# Lecture Notes: Fitting a Nanobody to a Greasy Helix with Acidic Neighbors

The target is Doc (death on curing protein), the toxin half of a bacterial toxin-antitoxin pair. The binder is a nanobody, a single antibody domain that makes most of its contacts through three loops, CDR1 to CDR3. Both chains are numbered sequentially from their first residue.

Target sequence: MTVEPRFISWDDALVIHEDSLLNYGGRIGLPHPGHLESALDAPRNLYLYECHEDDDRPAIALLAAAYWVHLALAHAFADGNKRVGFSSAVLFLYTNGYELEIDPDEAYDLGIAVAEREIDRGRLAKRLEPSLTALED

Starting binder sequence: QVQLVESGGGLVQAGGSLRLSCAASGFTFIIARSAWYRQAPGKEREWVAAIDFLGGETKYADSVKGRFTISRDNAKNTVYLQMNSLKPEDTAVYYCYVRFLGRYWGQGTQVTVSA

Computed backbone of the complex, before any changes:
Amino acid sequence: MTVEPRFISWDDALVIHEDSLLNYGGRIGLPHPGHLESALDAPRNLYLYECHEDDDRPAIALLAAAYWVHLALAHAFADGNKRVGFSSAVLFLYTNGYELEIDPDEAYDLGIAVAEREIDRGRLAKRLEPSLTALED
Amino acid sequence: QVQLVESGGGLVQAGGSLRLSCAASGFTFIIARSAWYRQAPGKEREWVAAIDFLGGETKYADSVKGRFTISRDNAKNTVYLQMNSLKPEDTAVYYCYVRFLGRYWGQGTQVTVSA
């Protein structure tokens, strides 16, 4: 990538989590704040140390998938971890100039597959990449 | 599934005000982009105002700048259009528009501004 991506912040994740509870219910709480920190660090570490993509699209898809997988599996929050993972990935894409265009039922199925460890970060990224649309002016 | 429900339209005299609401459900609203469009009889649908995710930047069509204000309440999953100093030429059906995993339109709400 030629430009450093804008990463998802701690406050972004908390806002997404609160929104998830307001709309879908669940228990309030962040019982494992260290897990949240680690999950949010993983996409930055992937960018700094592992991503060698010259093309922005494959690289951005991989980083979005990293947010999704690491947050969904971190169990940082009492409830809503799947939705925090998914929503953080979508927010990351939008902030970095991409939209994710995907059937909501398929997005739900992907979320289940992530939570059950049936799809890993690399395969998720390859599935997301063709569904990204670059934002125009 | 994504649903958008507009409300707040009606009949108002020129110079008056209306506040349109668009209540959204079935998605994570804070990461959606939202806009209002309008369509007058015999004319094409035109963009009016937009607001970015997380309550970010707002933008307005020149014809409404200074009179209309778009806003959002993320806790209520609702986008608003405050319309002040209304003119007869603002008469149209107003549509809520959301981009989130796709493109979604509301059913529209009629605004009629009488002379």

The site poses a mixed chemical problem. Its center is oily and aromatic, with the target's Phe86, Val90, Leu91 and Tyr94 along one helix and Val15 and Ile16 nearby. Around it lie acidic residues: Asp12, Asp19, Glu99, Glu101 and Asp105. A binder must cover the oily surface and also answer the negative charge.

At the start, the binder's CDR1 residues Ile30 and Ile31 and CDR2 residues Phe53 and Leu54 cover the oily helices. In CDR3, Arg99 forms a salt bridge with the target's Glu99, while Phe100 and Leu101 rest against Phe86.

Every structure and every ranking here is computed; nothing has been measured in a laboratory. Each candidate is compared with the reference, the best design so far.

## 1. Glycine 26 and leucine 101

The replacements are glycine 26 to methionine (CDR1) and leucine 101 to isoleucine (CDR3). The candidate ranks higher and becomes the reference. Gly26 has no steady contact with the target, and Met26 only grazes the target's Tyr24. Leu101 touches Phe86, Leu100 and Ile102; Ile101 keeps Phe86 and Ile102, exchanges Leu100 for Pro104, and pairs backbone to backbone with Ile102. That added pairing may help, though the two replacements are not separated.

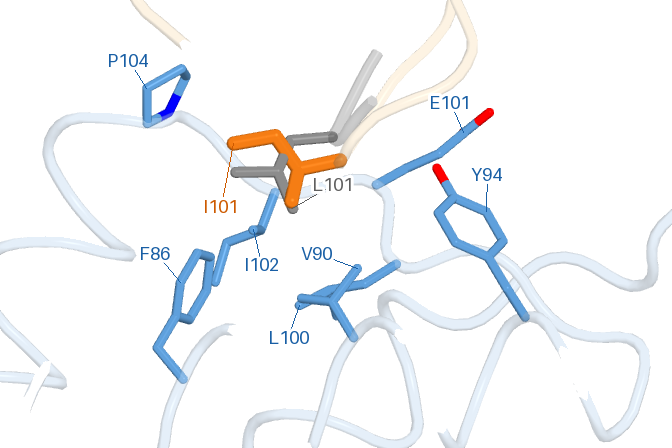
Leucine 101 to isoleucine, with the old side chain in gray, the new one in orange and target residues including Phe86, Ile102 and Pro104 in blue. Dashes in these pictures mark polar contacts in a single prediction; the text counts only contacts that most of the models share.

## 2. Phenylalanine 27, leucine 54 and phenylalanine 100

Phenylalanine 27 becomes isoleucine (CDR1), leucine 54 becomes tyrosine (CDR2) and phenylalanine 100 becomes tryptophan (CDR3). Predicted affinity is much higher, so all three carry forward. Position 27 gives up a marginal touch on the target's Tyr24. Leu54 lies on Leu91, whereas Tyr54 hydrogen-bonds to Asp12 and rests on Val15. Trp100 settles firmly against Phe86 and Pro104, where Phe100 has only light contact with Phe86 and Tyr94. Elsewhere, the binder's Asn77 hydrogen-bonds to Asn23 and Ile101 reaches Val90. A plausible reason is that tyrosine offers both a polar group for Asp12 and a ring for Val15, but the gain belongs to the set.

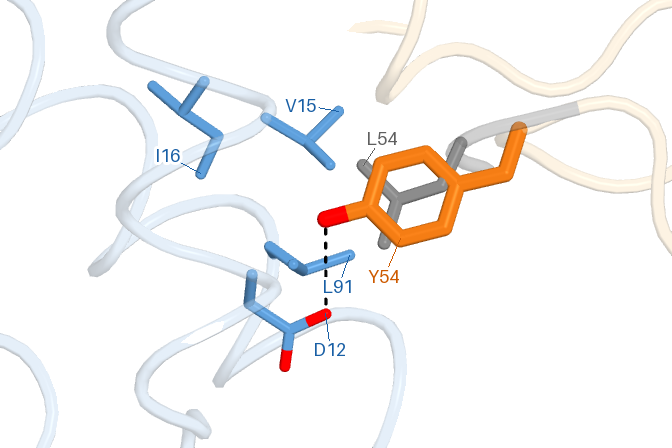
Leucine 54 to tyrosine, beside the target's Asp12, Val15, Ile16 and Leu91.

## 3. Threonine 28 and isoleucine 101

This candidate combines threonine 28 to lysine (CDR1) with isoleucine 101 to valine (CDR3). It ranks far lower, and the reference stands. In the reference, Thr28 lightly meets the target's Asp19 and Ser87, while Ile101 sits against Phe86, Val90, Ile102 and Pro104 and keeps its backbone pairing with Ile102. The model cannot place the candidate with confidence, so no new contacts can be read. Lysine's positive charge near Asp19 looks reasonable on paper, and valine is only slightly smaller than isoleucine; the contacts do not explain so large a drop.

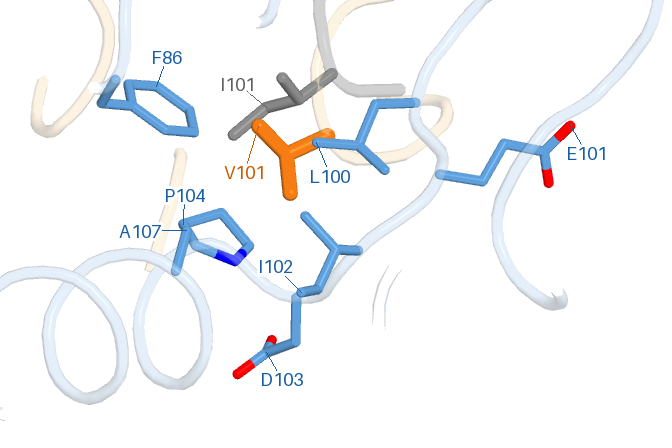
Isoleucine 101 to valine, near the target's Phe86, Leu100, Ile102 and Pro104.

## 4. Arginine 33 and arginine 99

Here arginine 33 changes to leucine (CDR1) and arginine 99 to serine (CDR3). Predicted affinity is far lower, and neither replacement is kept. Arg33 lies against the target's Tyr94, and Arg99 holds the salt bridge with Glu99. The candidate has no reliable modelled placement. Two positive charges disappear opposite an acidic stretch of the target, which is a likely reason for the loss, though the shares of the two positions are unknown.

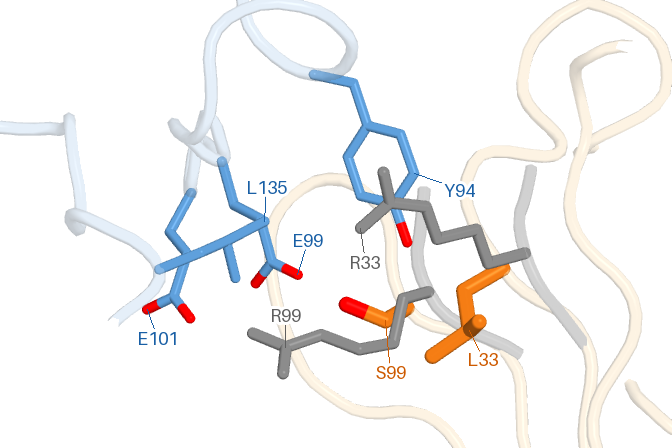
Arginine 33 to leucine and arginine 99 to serine, laid onto the earlier pose near the target's Tyr94, Glu99 and Glu101.

## 5. Phenylalanine 53 and tyrosine 104

The pair is phenylalanine 53 to methionine (CDR2) and tyrosine 104 to glutamate (CDR3). The candidate ranks far lower, leaving the reference in place. Phe53 covers the target's Leu91 and Thr95, and Tyr104 makes slight contact with Pro104. Neither new side chain can be located dependably. Glutamate brings negative charge to a loop that faces Glu99 and Glu101, so repulsion may contribute; the effect of methionine cannot be separated.

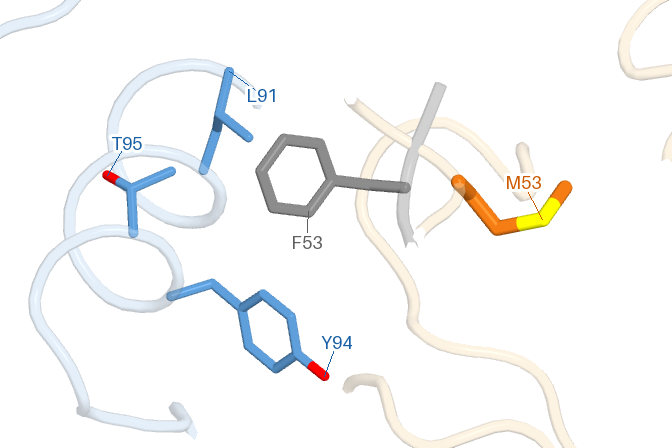
Phenylalanine 53 to methionine, laid onto the earlier pose beside the target's Leu91, Tyr94 and Thr95.

## 6. Tyrosine 54 and isoleucine 101

Tyrosine 54 goes to leucine (CDR2) and isoleucine 101 to leucine (CDR3). The candidate ranks lower, so the reference keeps tyrosine and isoleucine. Leu54 trades the hydrogen bond to the target's Asp12 and the contact with Val15 for contact with Leu91. Leu101 exchanges Val90 for Leu100, keeps its pairing with Ile102, and adds a hydrogen bond from its own backbone to Tyr94. Ile31 also loses Leu91, and Asn77 loses its bond to Asn23. Leucine has no polar group to offer Asp12, which may outweigh the contacts gained.

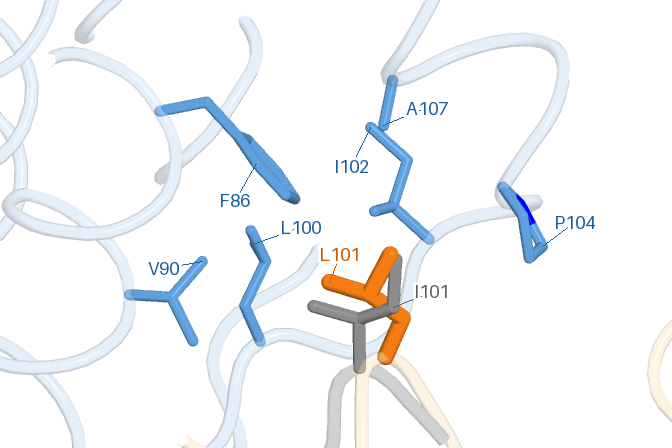
Isoleucine 101 to leucine, near the target's Phe86, Val90, Leu100 and Ile102.

## 7. Isoleucine 31, arginine 33 and isoleucine 101

Three replacements come together: isoleucine 31 to asparagine and arginine 33 to methionine, both in CDR1, and isoleucine 101 to valine in CDR3. Predicted affinity is far lower, and the reference is unchanged. Ile31 sits against the target's Ser87, Val90 and Leu91, Arg33 against Tyr94, and Ile101 in its usual oily surroundings. The model offers no trustworthy placement for the candidate. Polar asparagine is a poor match for Val90 and Leu91, which may be part of the problem.

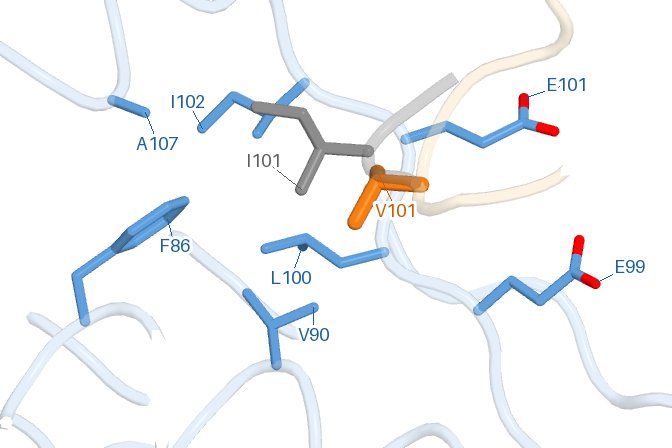
Isoleucine 101 to valine, laid onto the earlier pose near the target's Phe86, Val90, Leu100 and Ile102.

## 8. Arginine 33 and glycine 102

Arginine 33 becomes lysine (CDR1) and glycine 102 becomes aspartate (CDR3). This candidate ranks far lower and is set aside. Arg33 rests on the target's Tyr94, and Gly102 comes only lightly near Leu100. No dependable pose emerges. Lysine preserves the positive charge, but aspartate adds a negative one close to Glu99 and Glu101, a plausible source of repulsion.

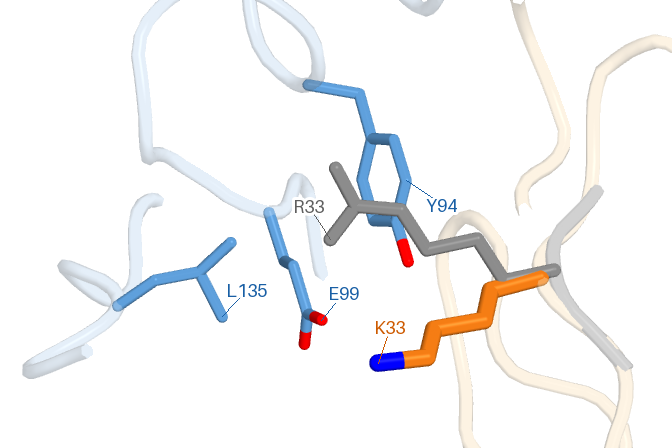
Arginine 33 to lysine, laid onto the earlier pose near the target's Tyr94, Glu99 and Leu135.

## 9. Isoleucine 30 and arginine 103

The replacements are isoleucine 30 to tyrosine (CDR1) and arginine 103 to lysine (CDR3). Predicted affinity is far lower, and the reference remains. Ile30 touches the target's Val15 and Asp19, while Arg103 forms a salt bridge with Glu101. The candidate's interface cannot be modelled with confidence. Tyrosine is much larger than isoleucine and may not fit the space; lysine keeps the charge, yet its effect is not isolated.

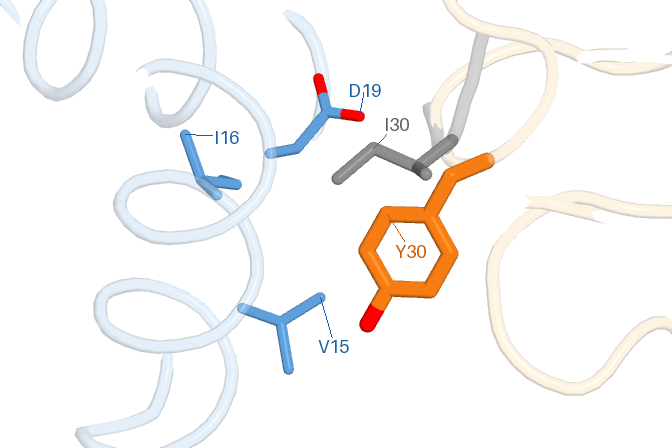
Isoleucine 30 to tyrosine, laid onto the earlier pose beside the target's Val15, Ile16 and Asp19.

## 10. Isoleucine 30 and arginine 33

Both replacements are in CDR1: isoleucine 30 to arginine and arginine 33 to leucine. The candidate ranks far lower, and nothing is carried forward. The reference has Ile30 on the target's Val15 and Asp19 and Arg33 on Tyr94; the candidate's placement is too uncertain to compare. Arginine's charge might seem to suit Asp19, but its bulk may be costly here, and position 33 changes at the same time.

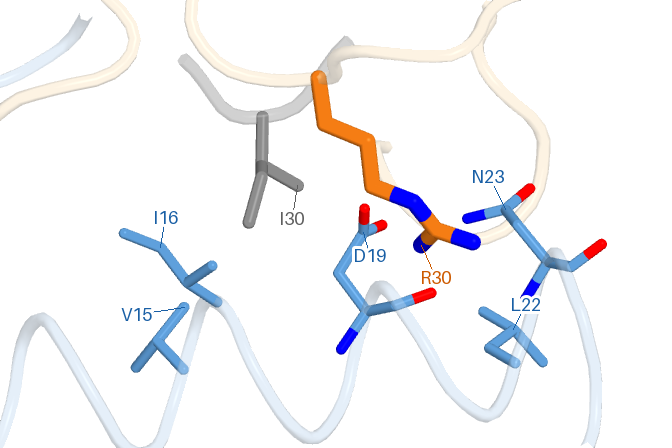
Isoleucine 30 to arginine, laid onto the earlier pose near the target's Val15, Ile16, Asp19 and Asn23.

## 11. Isoleucine 31, phenylalanine 53 and arginine 103

Isoleucine 31 changes to proline (CDR1), phenylalanine 53 to tryptophan (CDR2) and arginine 103 to histidine (CDR3). The candidate ranks far lower, so the reference holds. Ile31 contacts the target's Ser87, Val90 and Leu91, Phe53 contacts Leu91 and Thr95, and Arg103 pairs with Glu101. None of these can be traced reliably afterward. With three positions changed, the contacts do not show which one matters.

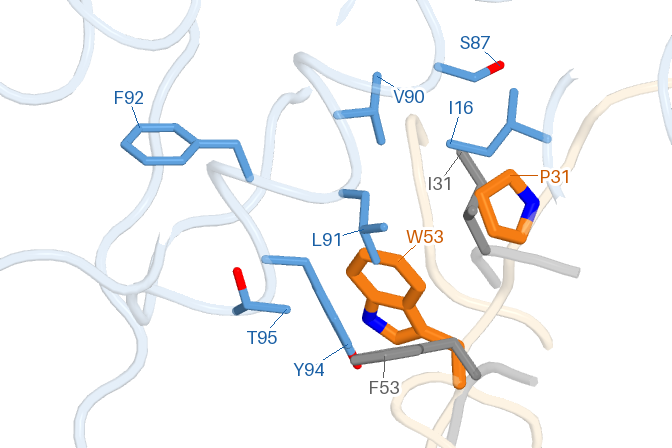
Isoleucine 31 to proline and phenylalanine 53 to tryptophan, laid onto the earlier pose near the target's Val90, Leu91 and Tyr94.

## 12. Isoleucine 30 and serine 34

Again both replacements are in CDR1: isoleucine 30 to valine and serine 34 to leucine. Predicted affinity is much higher, and the candidate becomes the reference. Val30 keeps the target's Asp19 but gives up Val15, and position 34 has no steady target contact before or after. The visible gains come from unchanged binder residues: Thr28 hydrogen-bonds to Ser87, Arg33 forms a salt bridge with Glu99, and Asp52 hydrogen-bonds to Tyr94. These added polar contacts may account for the rise, but the credit cannot be divided between the replacements.

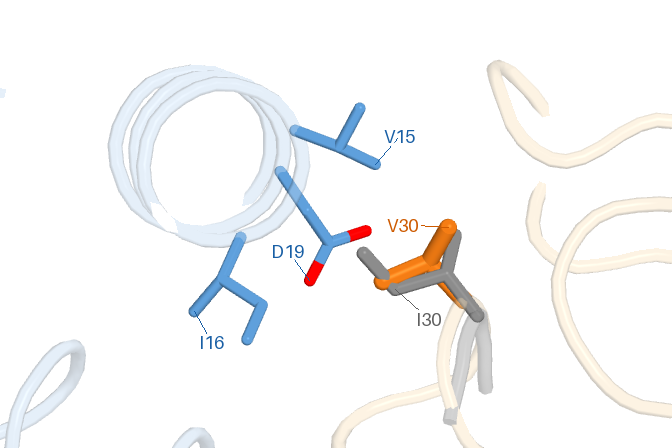
Isoleucine 30 to valine, beside the target's Val15, Ile16 and Asp19.

## 13. Arginine 33 and arginine 103

Arginine 33 becomes leucine (CDR1) and arginine 103 becomes lysine (CDR3). The candidate ranks far lower, and the reference stays. Arg33 now both rests on the target's Tyr94 and pairs with Glu99, while Arg103 makes only faint contact with Glu99 and Glu101. The model loses any confident placement. Uncharged leucine cannot pair with Glu99, a likely contributor.

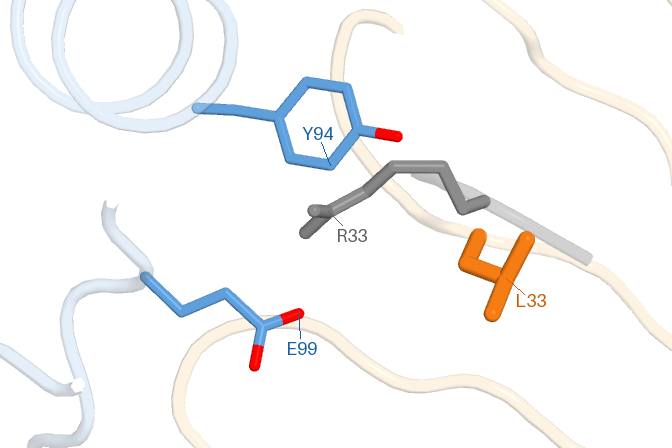
Arginine 33 to leucine, laid onto the earlier pose beside the target's Tyr94 and Glu99.

## 14. Isoleucine 31 and tyrosine 54

This candidate carries isoleucine 31 to leucine (CDR1) and tyrosine 54 to phenylalanine (CDR2). Predicted affinity is far lower, and both replacements are dropped. Leu31 keeps the target's Ser87, Val90 and Leu91 but loses Ile16. Phe54 keeps Val15 and gains Leu91, but the hydrogen bond to Asp12 is gone. Trp100 gains a hydrogen bond from its backbone to Tyr94, while Arg33 loses Glu99 and Asp52 loses Tyr94. Phenylalanine lacks tyrosine's hydroxyl, which plausibly explains the lost bond to Asp12, if not the whole drop.

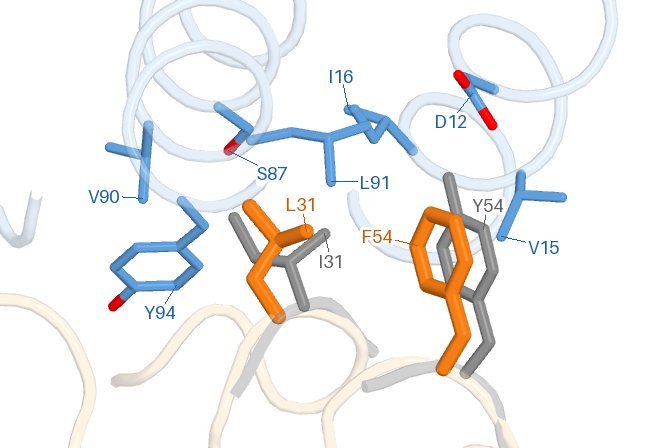
Isoleucine 31 to leucine and tyrosine 54 to phenylalanine, near the target's Asp12, Val15, Ile16 and Leu91.

## 15. Tyrosine 54 and isoleucine 101

Tyrosine 54 to leucine (CDR2) and isoleucine 101 to leucine (CDR3) return as a pair, now on the newer reference. The candidate ranks far lower, and the reference is retained. Leu54 again swaps the target's Asp12 and Val15 for Leu91. Leu101 exchanges Val90 for Leu100 and gains a backbone hydrogen bond to Tyr94, but loses the backbone pairing with Ile102. Three other contacts vanish: Thr28 with Ser87, Arg33 with Glu99, and Asp52 with Tyr94. The loss of several polar contacts at once may explain why the pair costs more here than it did before.

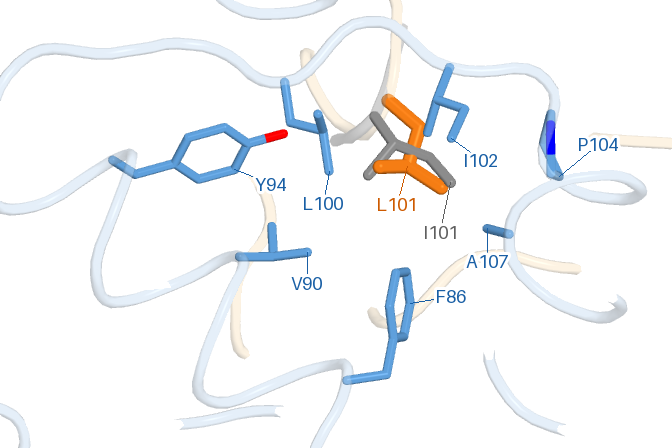
Isoleucine 101 to leucine, near the target's Phe86, Val90, Tyr94, Leu100 and Ile102.

## The best design

The twelfth candidate is the overall best, ranking far above the starting design, with a confidently modelled interface. It carries Met26, Ile27, Val30, Leu34, Tyr54, Trp100 and Ile101.

Final binder sequence: QVQLVESGGGLVQAGGSLRLSCAASMITFVIARLAWYRQAPGKEREWVAAIDFYGGETKYADSVKGRFTISRDNAKNTVYLQMNSLKPEDTAVYYCYVRWIGRYWGQGTQVTVSA

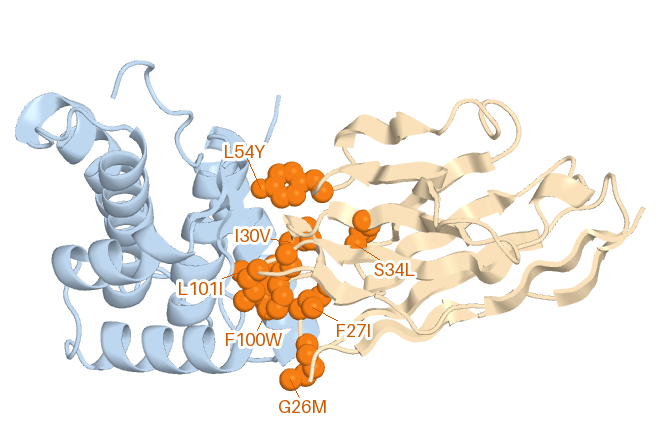
The whole final complex, with the target in pale blue, the binder in pale orange and the side chains that differ from the start as orange spheres.

## What this target wants from a binder

Every candidate changes at least two positions, so these lessons are what the predictions favor, not proof about single residues.

For the oily helix, they favor isoleucine at 31, phenylalanine at 53 and isoleucine at 101. Leucine and valine at 101 appear only in lower-ranked candidates after isoleucine arrives, always with partners. Tryptophan at 100 belongs to a strongly improved set and covers Phe86 and Pro104. At 30, a compact valine is favored, while tyrosine and arginine both appear in failures.

For the acidic rim, the predictions favor arginine at 33 and 99, facing Glu99. Leucine, methionine and even lysine at 33 all coincide with large drops, so charge alone may not be enough. Arginine at 103 is also worth keeping, though its contacts vary. Tyrosine at 54 is favored for joining Asp12 to Val15; leucine and phenylalanine both lose the Asp12 bond.

Avoid adding negative charge to CDR3 near Glu99 and Glu101, putting a polar side chain at 31, or placing bulk at 30. Above all, check the neighbors: a small replacement can accompany the gain or loss of contacts made by residues that have not changed.